How can an antibody grip a surface where exposed hydrophobic side chains lie among charges of both signs? It has to cover the oily patches while compensating any charged group it takes away from water. This site on the molybdopterin synthase sulfur carrier subunit poses that problem.

Target sequence: MKIYARFFALYRERVGQTMVEMDLPEDATVADLVDDVLKRWPDFSPEPSKIVTAANKEYVKHTHVLEDGDEVAFIPPVSGGA

Starting antibody Fv: VH: QVQLQESGPGLVKPSETLSLTCTVSGFTEGFYEVHWVRQAPGKGLEWLGVIFGERGTEYNTPFTSRLTISVDTSKNQFSLKLSSVTAADTAVYYCAREGKLALEHWGQGTLVTVSS VL: EIVLTQSPDFQSVTPKEKVTITCRASQSVGKFLHWYQQKPDQSPKLLIKHASTLESGIPSRFSGSGSGTDFTLTINSLEAEDAATYYCQQDEVVPWTFGQGTKLEIK

All structures and binding outcomes here are computed, not measured. Binder residues are marked HC (heavy chain) or LC (light chain), and unmarked residues belong to the target. Numbering is sequential along each chain. Each candidate is made from, and compared with, the working design, the best so far.

## Candidate 1

Problem: Do F to W at HC position 52 and W to F at LC position 96 strengthen the binder's hold?

Solution: No, predicted binding gets far weaker. HC F52 in CDR-H2 rests against F8 and P76, and LC W96 in CDR-L3 against R6 and T18. With the rings exchanged, no reliable pose emerges. Ring size may matter, but neither substitution can be blamed alone.

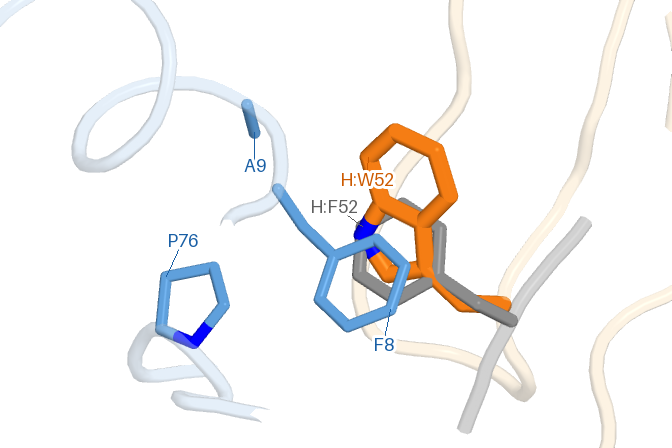
F to W at HC position 52 near F8, A9 and P76, with the old side chain gray, the new orange and target residues blue. Dashes in these pictures mark polar contacts in a single prediction; some don't hold up in repeat predictions, and the text doesn't count them.

## Candidate 2

Problem: What impact does G to L at HC position 99 have on binding strength?

Solution: Computed strength falls sharply. This CDR-H3 glycine only grazes K57 and E71, and the leucine variant cannot be placed with confidence. The loop may need glycine's small size or backbone freedom.

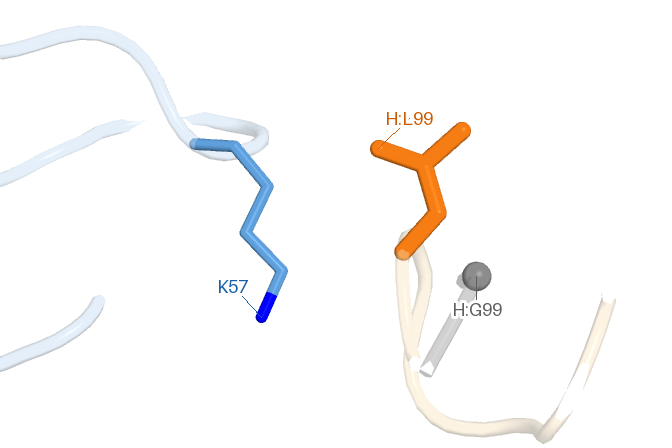
G to L at HC position 99, with K57.

## Candidate 3

Problem: Do R to H at HC position 55 and E to F at HC position 58 reduce affinity?

Solution: Yes, predicted affinity drops steeply. In CDR-H2, HC R55 brushes V78, while HC E58 forms a salt bridge with R12 and a hydrogen bond to the A9 backbone. Phenylalanine can make neither bond, which may help explain the lack of a dependable pose.

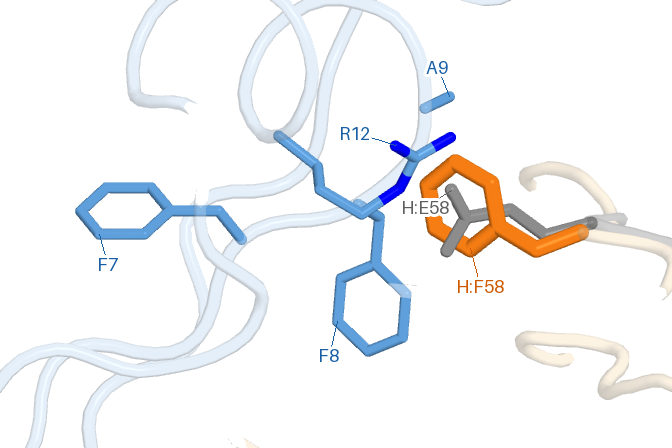
E to F at HC position 58, overlaid on the earlier pose near F8, A9 and R12.

## Candidate 4

Problem: What consequence does E to Q at LC position 92 have for binding?

Solution: Modelled binding becomes stronger, and the substitution is kept. This CDR-L3 residue loses its hydrogen bond to Q17 but still lies against it, and adds a second hydrogen bond with T18. Elsewhere, HC L101 gains contact with E71 and HC K100 loses its bond to G69. A neutral amide may be cheaper to bury than an unpaired carboxylate.

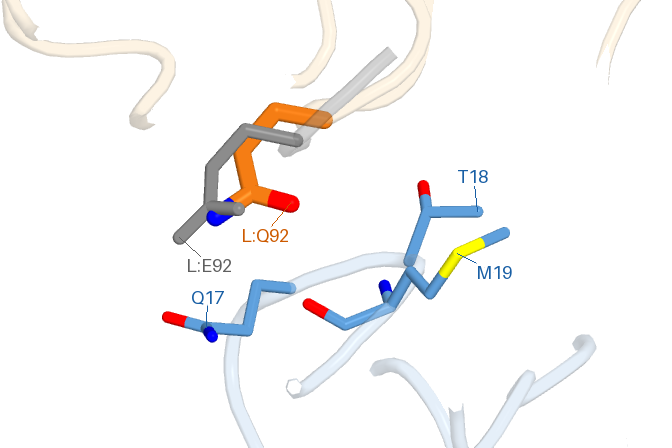
E to Q at LC position 92, with Q17, T18 and M19.

## Candidate 5

Problem: Do E to D at HC position 58 and V to D at LC position 94 tighten binding?

Solution: No, predicted binding stays roughly where it was, so neither is kept. The shorter HC D58 retains the R12 salt bridge but lets go of A9. LC D94 in CDR-L3 adds its own bridge to R12 and touches T18, while HC E33 loses its bridge to R6. Gains and losses plausibly cancel.

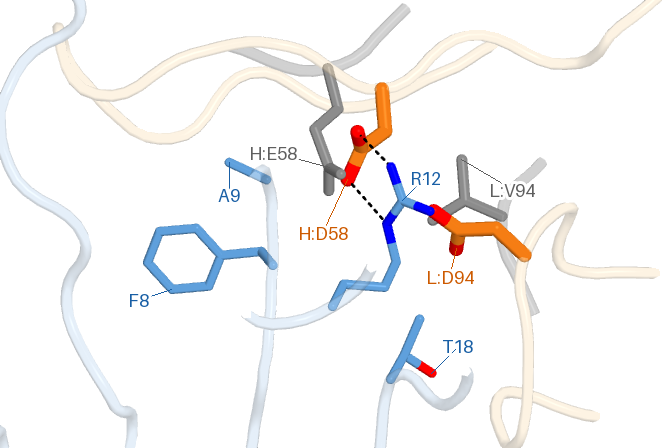
E to D at HC position 58 and V to D at LC position 94, with A9, R12 and T18.

## Candidate 6

Problem: How does R to L at HC position 55 affect binding strength?

Solution: Predicted strength decreases greatly. The arginine lies against V78, seemingly a suitable partner for leucine, yet the variant finds no convincing pose. That single contact does not explain so large a loss.

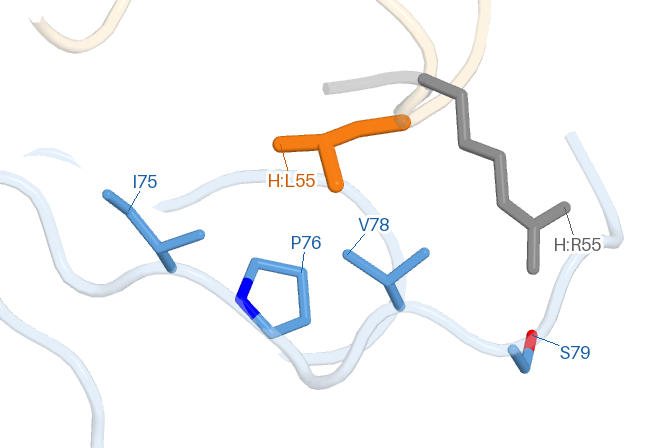
R to L at HC position 55, with P76, V78 and S79.

## Candidate 7

Problem: Does D to K at LC position 91 lower affinity?

Solution: No, computed affinity seems steady, and the working design stands. This CDR-L3 position gives up a backbone hydrogen bond to T18 and brings positive charge near R6. New hydrogen bonds, from HC K100 to G69 and LC H50 to E21, may compensate.

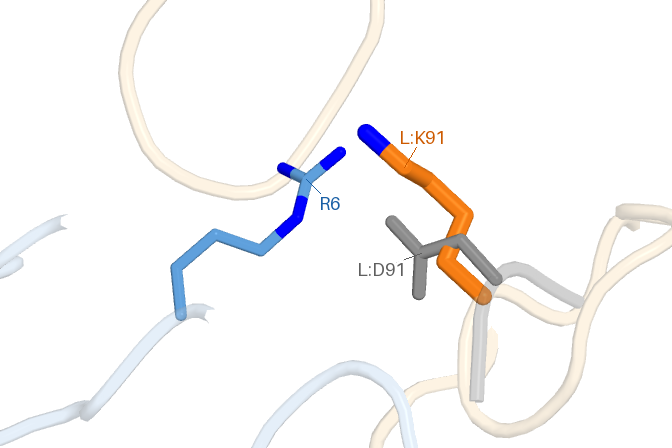
D to K at LC position 91, with R6.

## Candidate 8

Problem: What do E to Q at HC position 33 and E to G at HC position 58 do to binding?

Solution: Predicted binding becomes much weaker, with no trustworthy pose. HC E33 in CDR-H1 pairs with R6 and K57, and HC E58 with R12. Removing both acids probably leaves these basic residues short of partners, though the two effects cannot be separated.

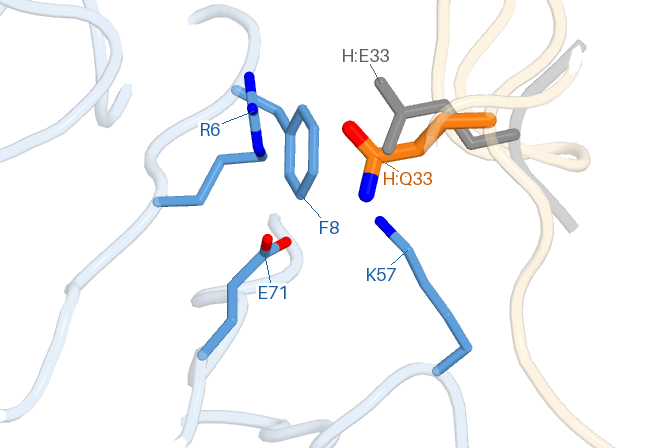
E to Q at HC position 33, with R6, F8, K57 and E71.

## Candidate 9

Problem: Do E to D at HC position 29 and F to Y at LC position 32 strengthen the hold?

Solution: No, modelled binding gets weaker. HC D29 in CDR-H1 touches K57 and target E58, whereas the glutamate had no steady partner. Either ring at LC position 32, in CDR-L1, meets M19. The cost may lie elsewhere: HC E33 loses R6 and F8, and HC F31 loses A73.

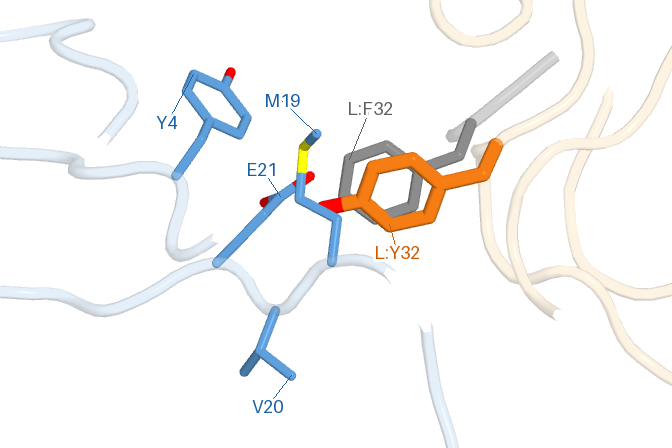
F to Y at LC position 32, with Y4, M19, V20 and E21.

## Candidate 10

Problem: What is the impact of F to V at HC position 52?

Solution: Expected binding strength decreases markedly. The phenyl ring covers F8 and P76, and with valine the complex has no reliable arrangement. A small hydrophobic side chain probably cannot span this patch.

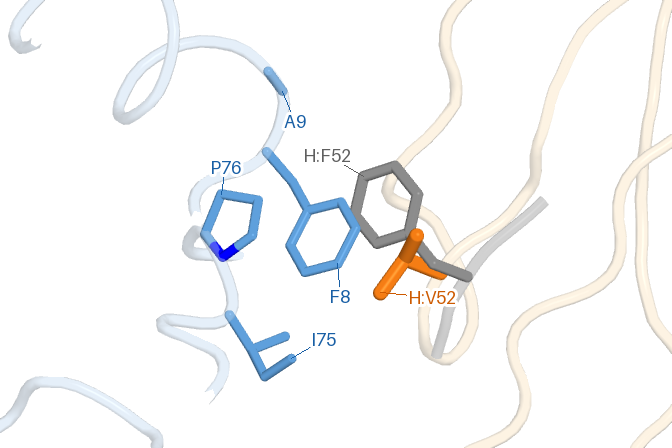
F to V at HC position 52, with F8, I75 and P76.

## Candidate 11

Problem: Does E to F at HC position 98 reduce affinity?

Solution: No, predicted affinity rises greatly, and this becomes the working design. The CDR-H3 glutamate bridges to R6 and K57 but sits near the acidic E71. Phenylalanine lies against R6 and bonds to K57 through its backbone, while HC G30 gains hydrogen bonds to K57 and target E58. Relief of repulsion and the new contacts apparently outweigh the lost salt bridges.

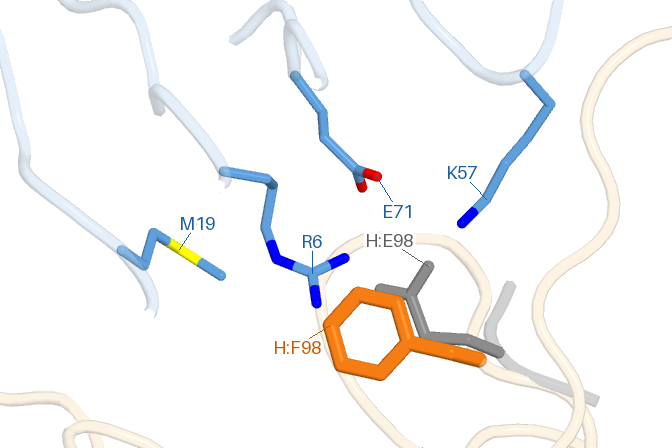
E to F at HC position 98, with R6, M19, K57 and E71.

## Candidate 12

Problem: What follows from E to R at HC position 29 and G to K at HC position 30?

Solution: Computed binding is essentially unchanged, and neither is kept. HC R29 retains contact with K57 and adds a salt bridge to target E58 and a bond to the N56 backbone. HC K30 reaches Y59 but loses glycine's bond to target E58. Ordering long, flexible side chains may offset the gains.

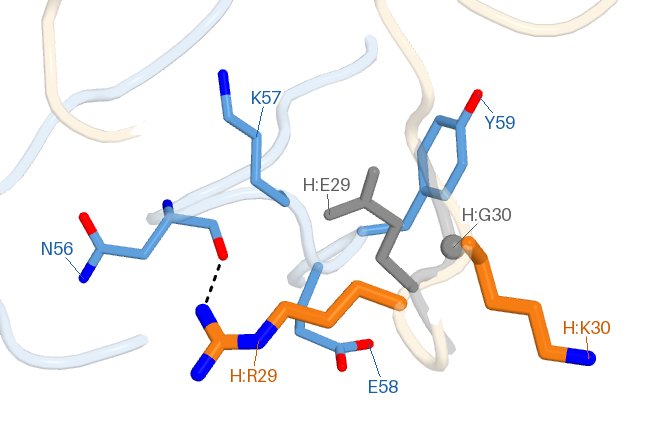
E to R at HC position 29 and G to K at HC position 30, with target N56 through Y59.

## Candidate 13

Problem: With HC F98 in place, does R to L at HC position 55 strengthen binding?

Solution: No, predicted binding gets weaker. Leucine settles against V78, which arginine only brushes here, so the contacts again leave the loss unexplained. Arginine may contribute through solvation or loop shape.

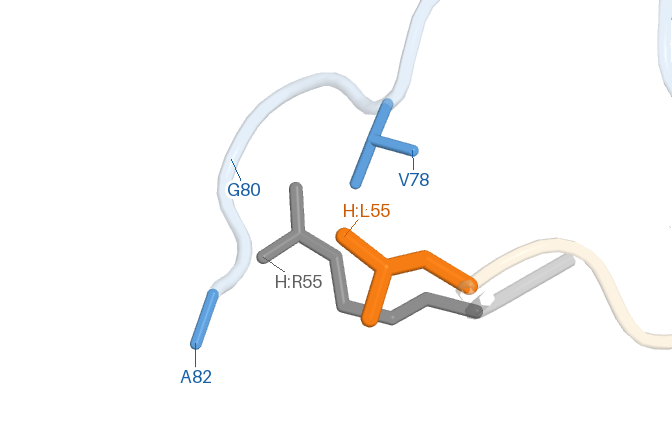
R to L at HC position 55, with V78, G80 and A82.

## Candidate 14

Problem: How do F to D at HC position 98 and E to Q at LC position 55 affect binding strength?

Solution: Modelled strength decreases. HC D98 restores the bridges to R6 and K57 along with the like charge near E71, and HC G30 loses its bond to K57. LC position 55 in CDR-L2 has no steady contact either way, making the aspartate the likelier, though unproven, cause.

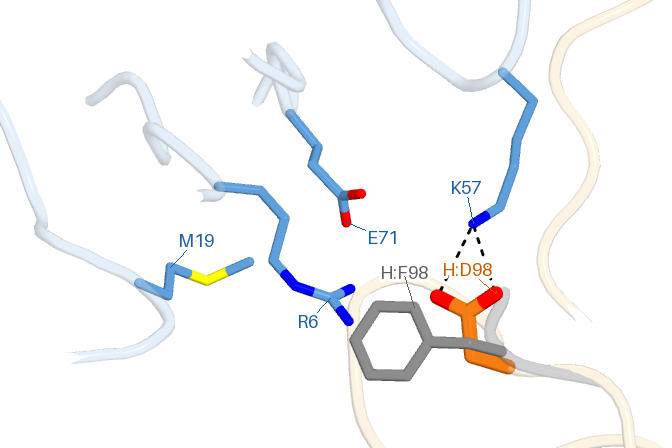
F to D at HC position 98, with R6, K57 and E71.

## Candidate 15

Problem: Do G to S at HC position 30 and V to L at LC position 94 reduce affinity?

Solution: No, predicted affinity increases, and both are carried forward. HC S30 keeps glycine's backbone bonds, adds hydrogen bonds to target E58 and the Y59 backbone, and rests against Y59. LC L94 reaches T18 as well as R12. Both extend existing contacts, and either could supply the gain.

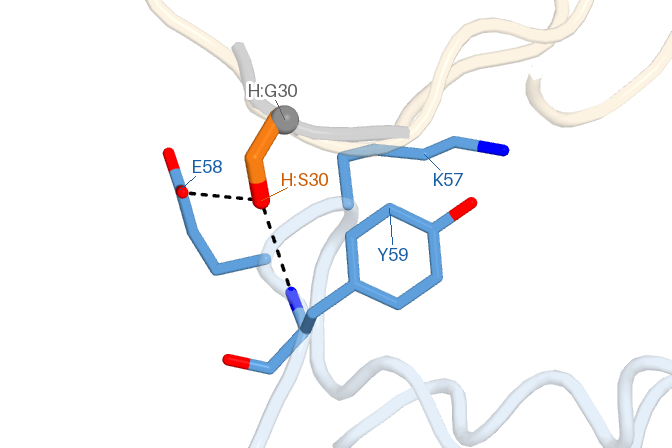
G to S at HC position 30, with target K57, E58 and Y59.

## Candidate 16

Problem: What consequence do E to R at HC position 33 and F to R at HC position 52 have?

Solution: Computed binding becomes far weaker, and the pose is uncertain. The binder loses an acid paired with R6 and K57 and a ring against F8. Those basic residues probably also repel the added positive charge.

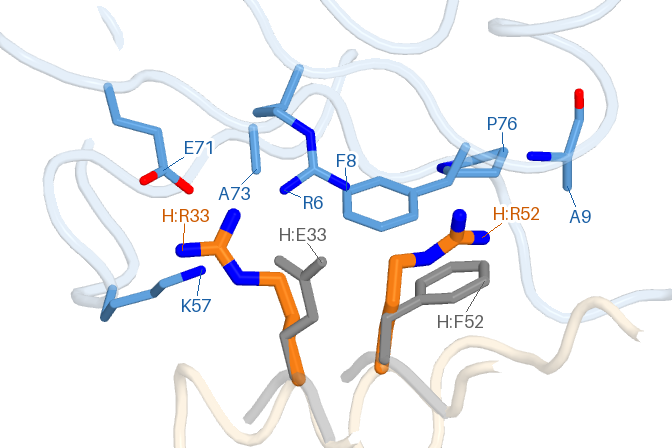
E to R at HC position 33 and F to R at HC position 52, overlaid on the earlier pose near R6, F8 and K57.

## Candidate 17

Problem: Do F to H at HC position 98 and K to D at HC position 100 strengthen the hold?

Solution: No, predicted binding stays about level, and neither is kept. HC H98 still lies against R6 and adds hydrogen bonds to R6 and E71. HC D100 puts an acid near E71, which the lysine only skims, and HC L101 loses M19 and E71. These effects may balance.

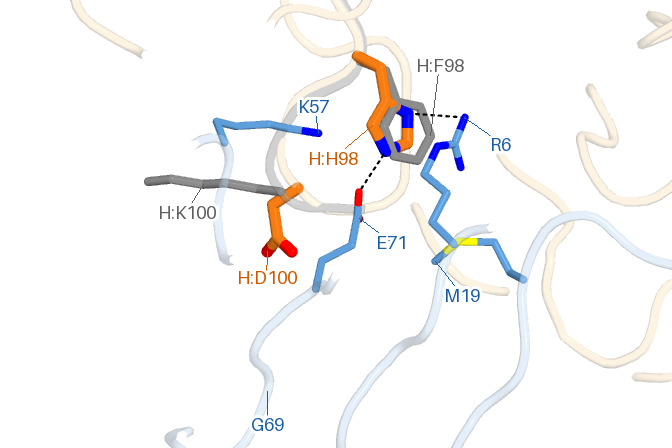
F to H at HC position 98 and K to D at HC position 100, with R6, K57 and E71.

## Candidate 18

Problem: What impact do F to R at LC position 32 and D to G at LC position 91 have?

Solution: Predicted binding strength falls sharply. LC F32 covers Y4, M19 and V20, whereas arginine touches only M19. LC G91 keeps the backbone bond to T18, but HC E33 loses its bridge to K57. Lost aromatic packing and a looser loop could both contribute.

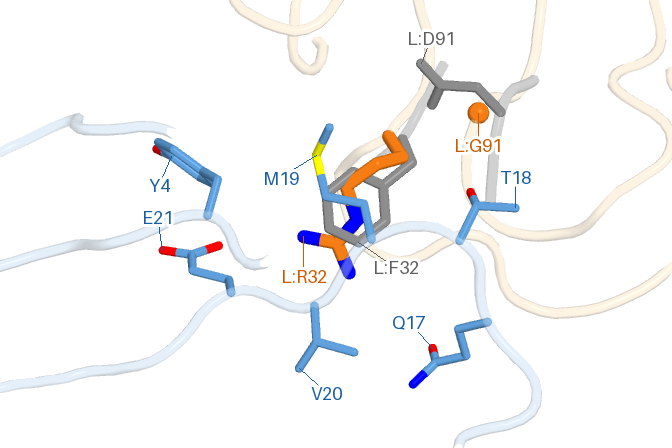
F to R at LC position 32 and D to G at LC position 91, with Y4, T18, M19 and V20.

## What the target wants

The best design overall is candidate 15, which carries HC S30, HC F98, LC Q92 and LC L94. It is predicted to bind far better than the start, with a confidently modelled interface.

Final sequence: VH: QVQLQESGPGLVKPSETLSLTCTVSGFTESFYEVHWVRQAPGKGLEWLGVIFGERGTEYNTPFTSRLTISVDTSKNQFSLKLSSVTAADTAVYYCARFGKLALEHWGQGTLVTVSS VL: EIVLTQSPDFQSVTPKEKVTITCRASQSVGKFLHWYQQKPDQSPKLLIKHASTLESGIPSRFSGSGSGTDFTLTINSLEAEDAATYYCQQDQVLPWTFGQGTKLEIK

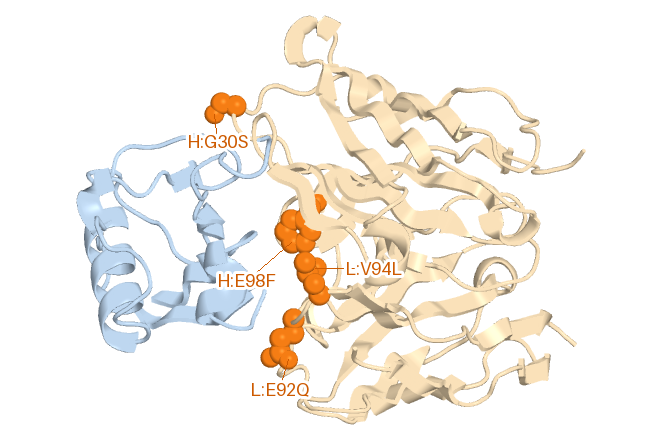
The final complex, with the target pale blue, the binder pale orange and side chains that differ from the start as orange spheres.

The predictions favor aromatic cover for the target's hydrophobic patches: HC F31 against F8, Y59 and I75, HC F52 against F8, and LC F32 against Y4, M19 and V20, with HC L101 adding aliphatic packing. They favor acids at HC position 33, facing R6 and K57, and HC position 58, facing R12. At HC position 98, near both R6 and E71, they prefer a neutral ring to an acid.

Around these contacts, they favor a neutral amide at LC position 92 and, as a pair, a small hydrogen-bonding residue at HC position 30 with leucine at LC position 94. They argue against bulk at HC G99, leucine in place of HC R55, shrinking HC F52, and removing the acids that pair with the target's basic residues.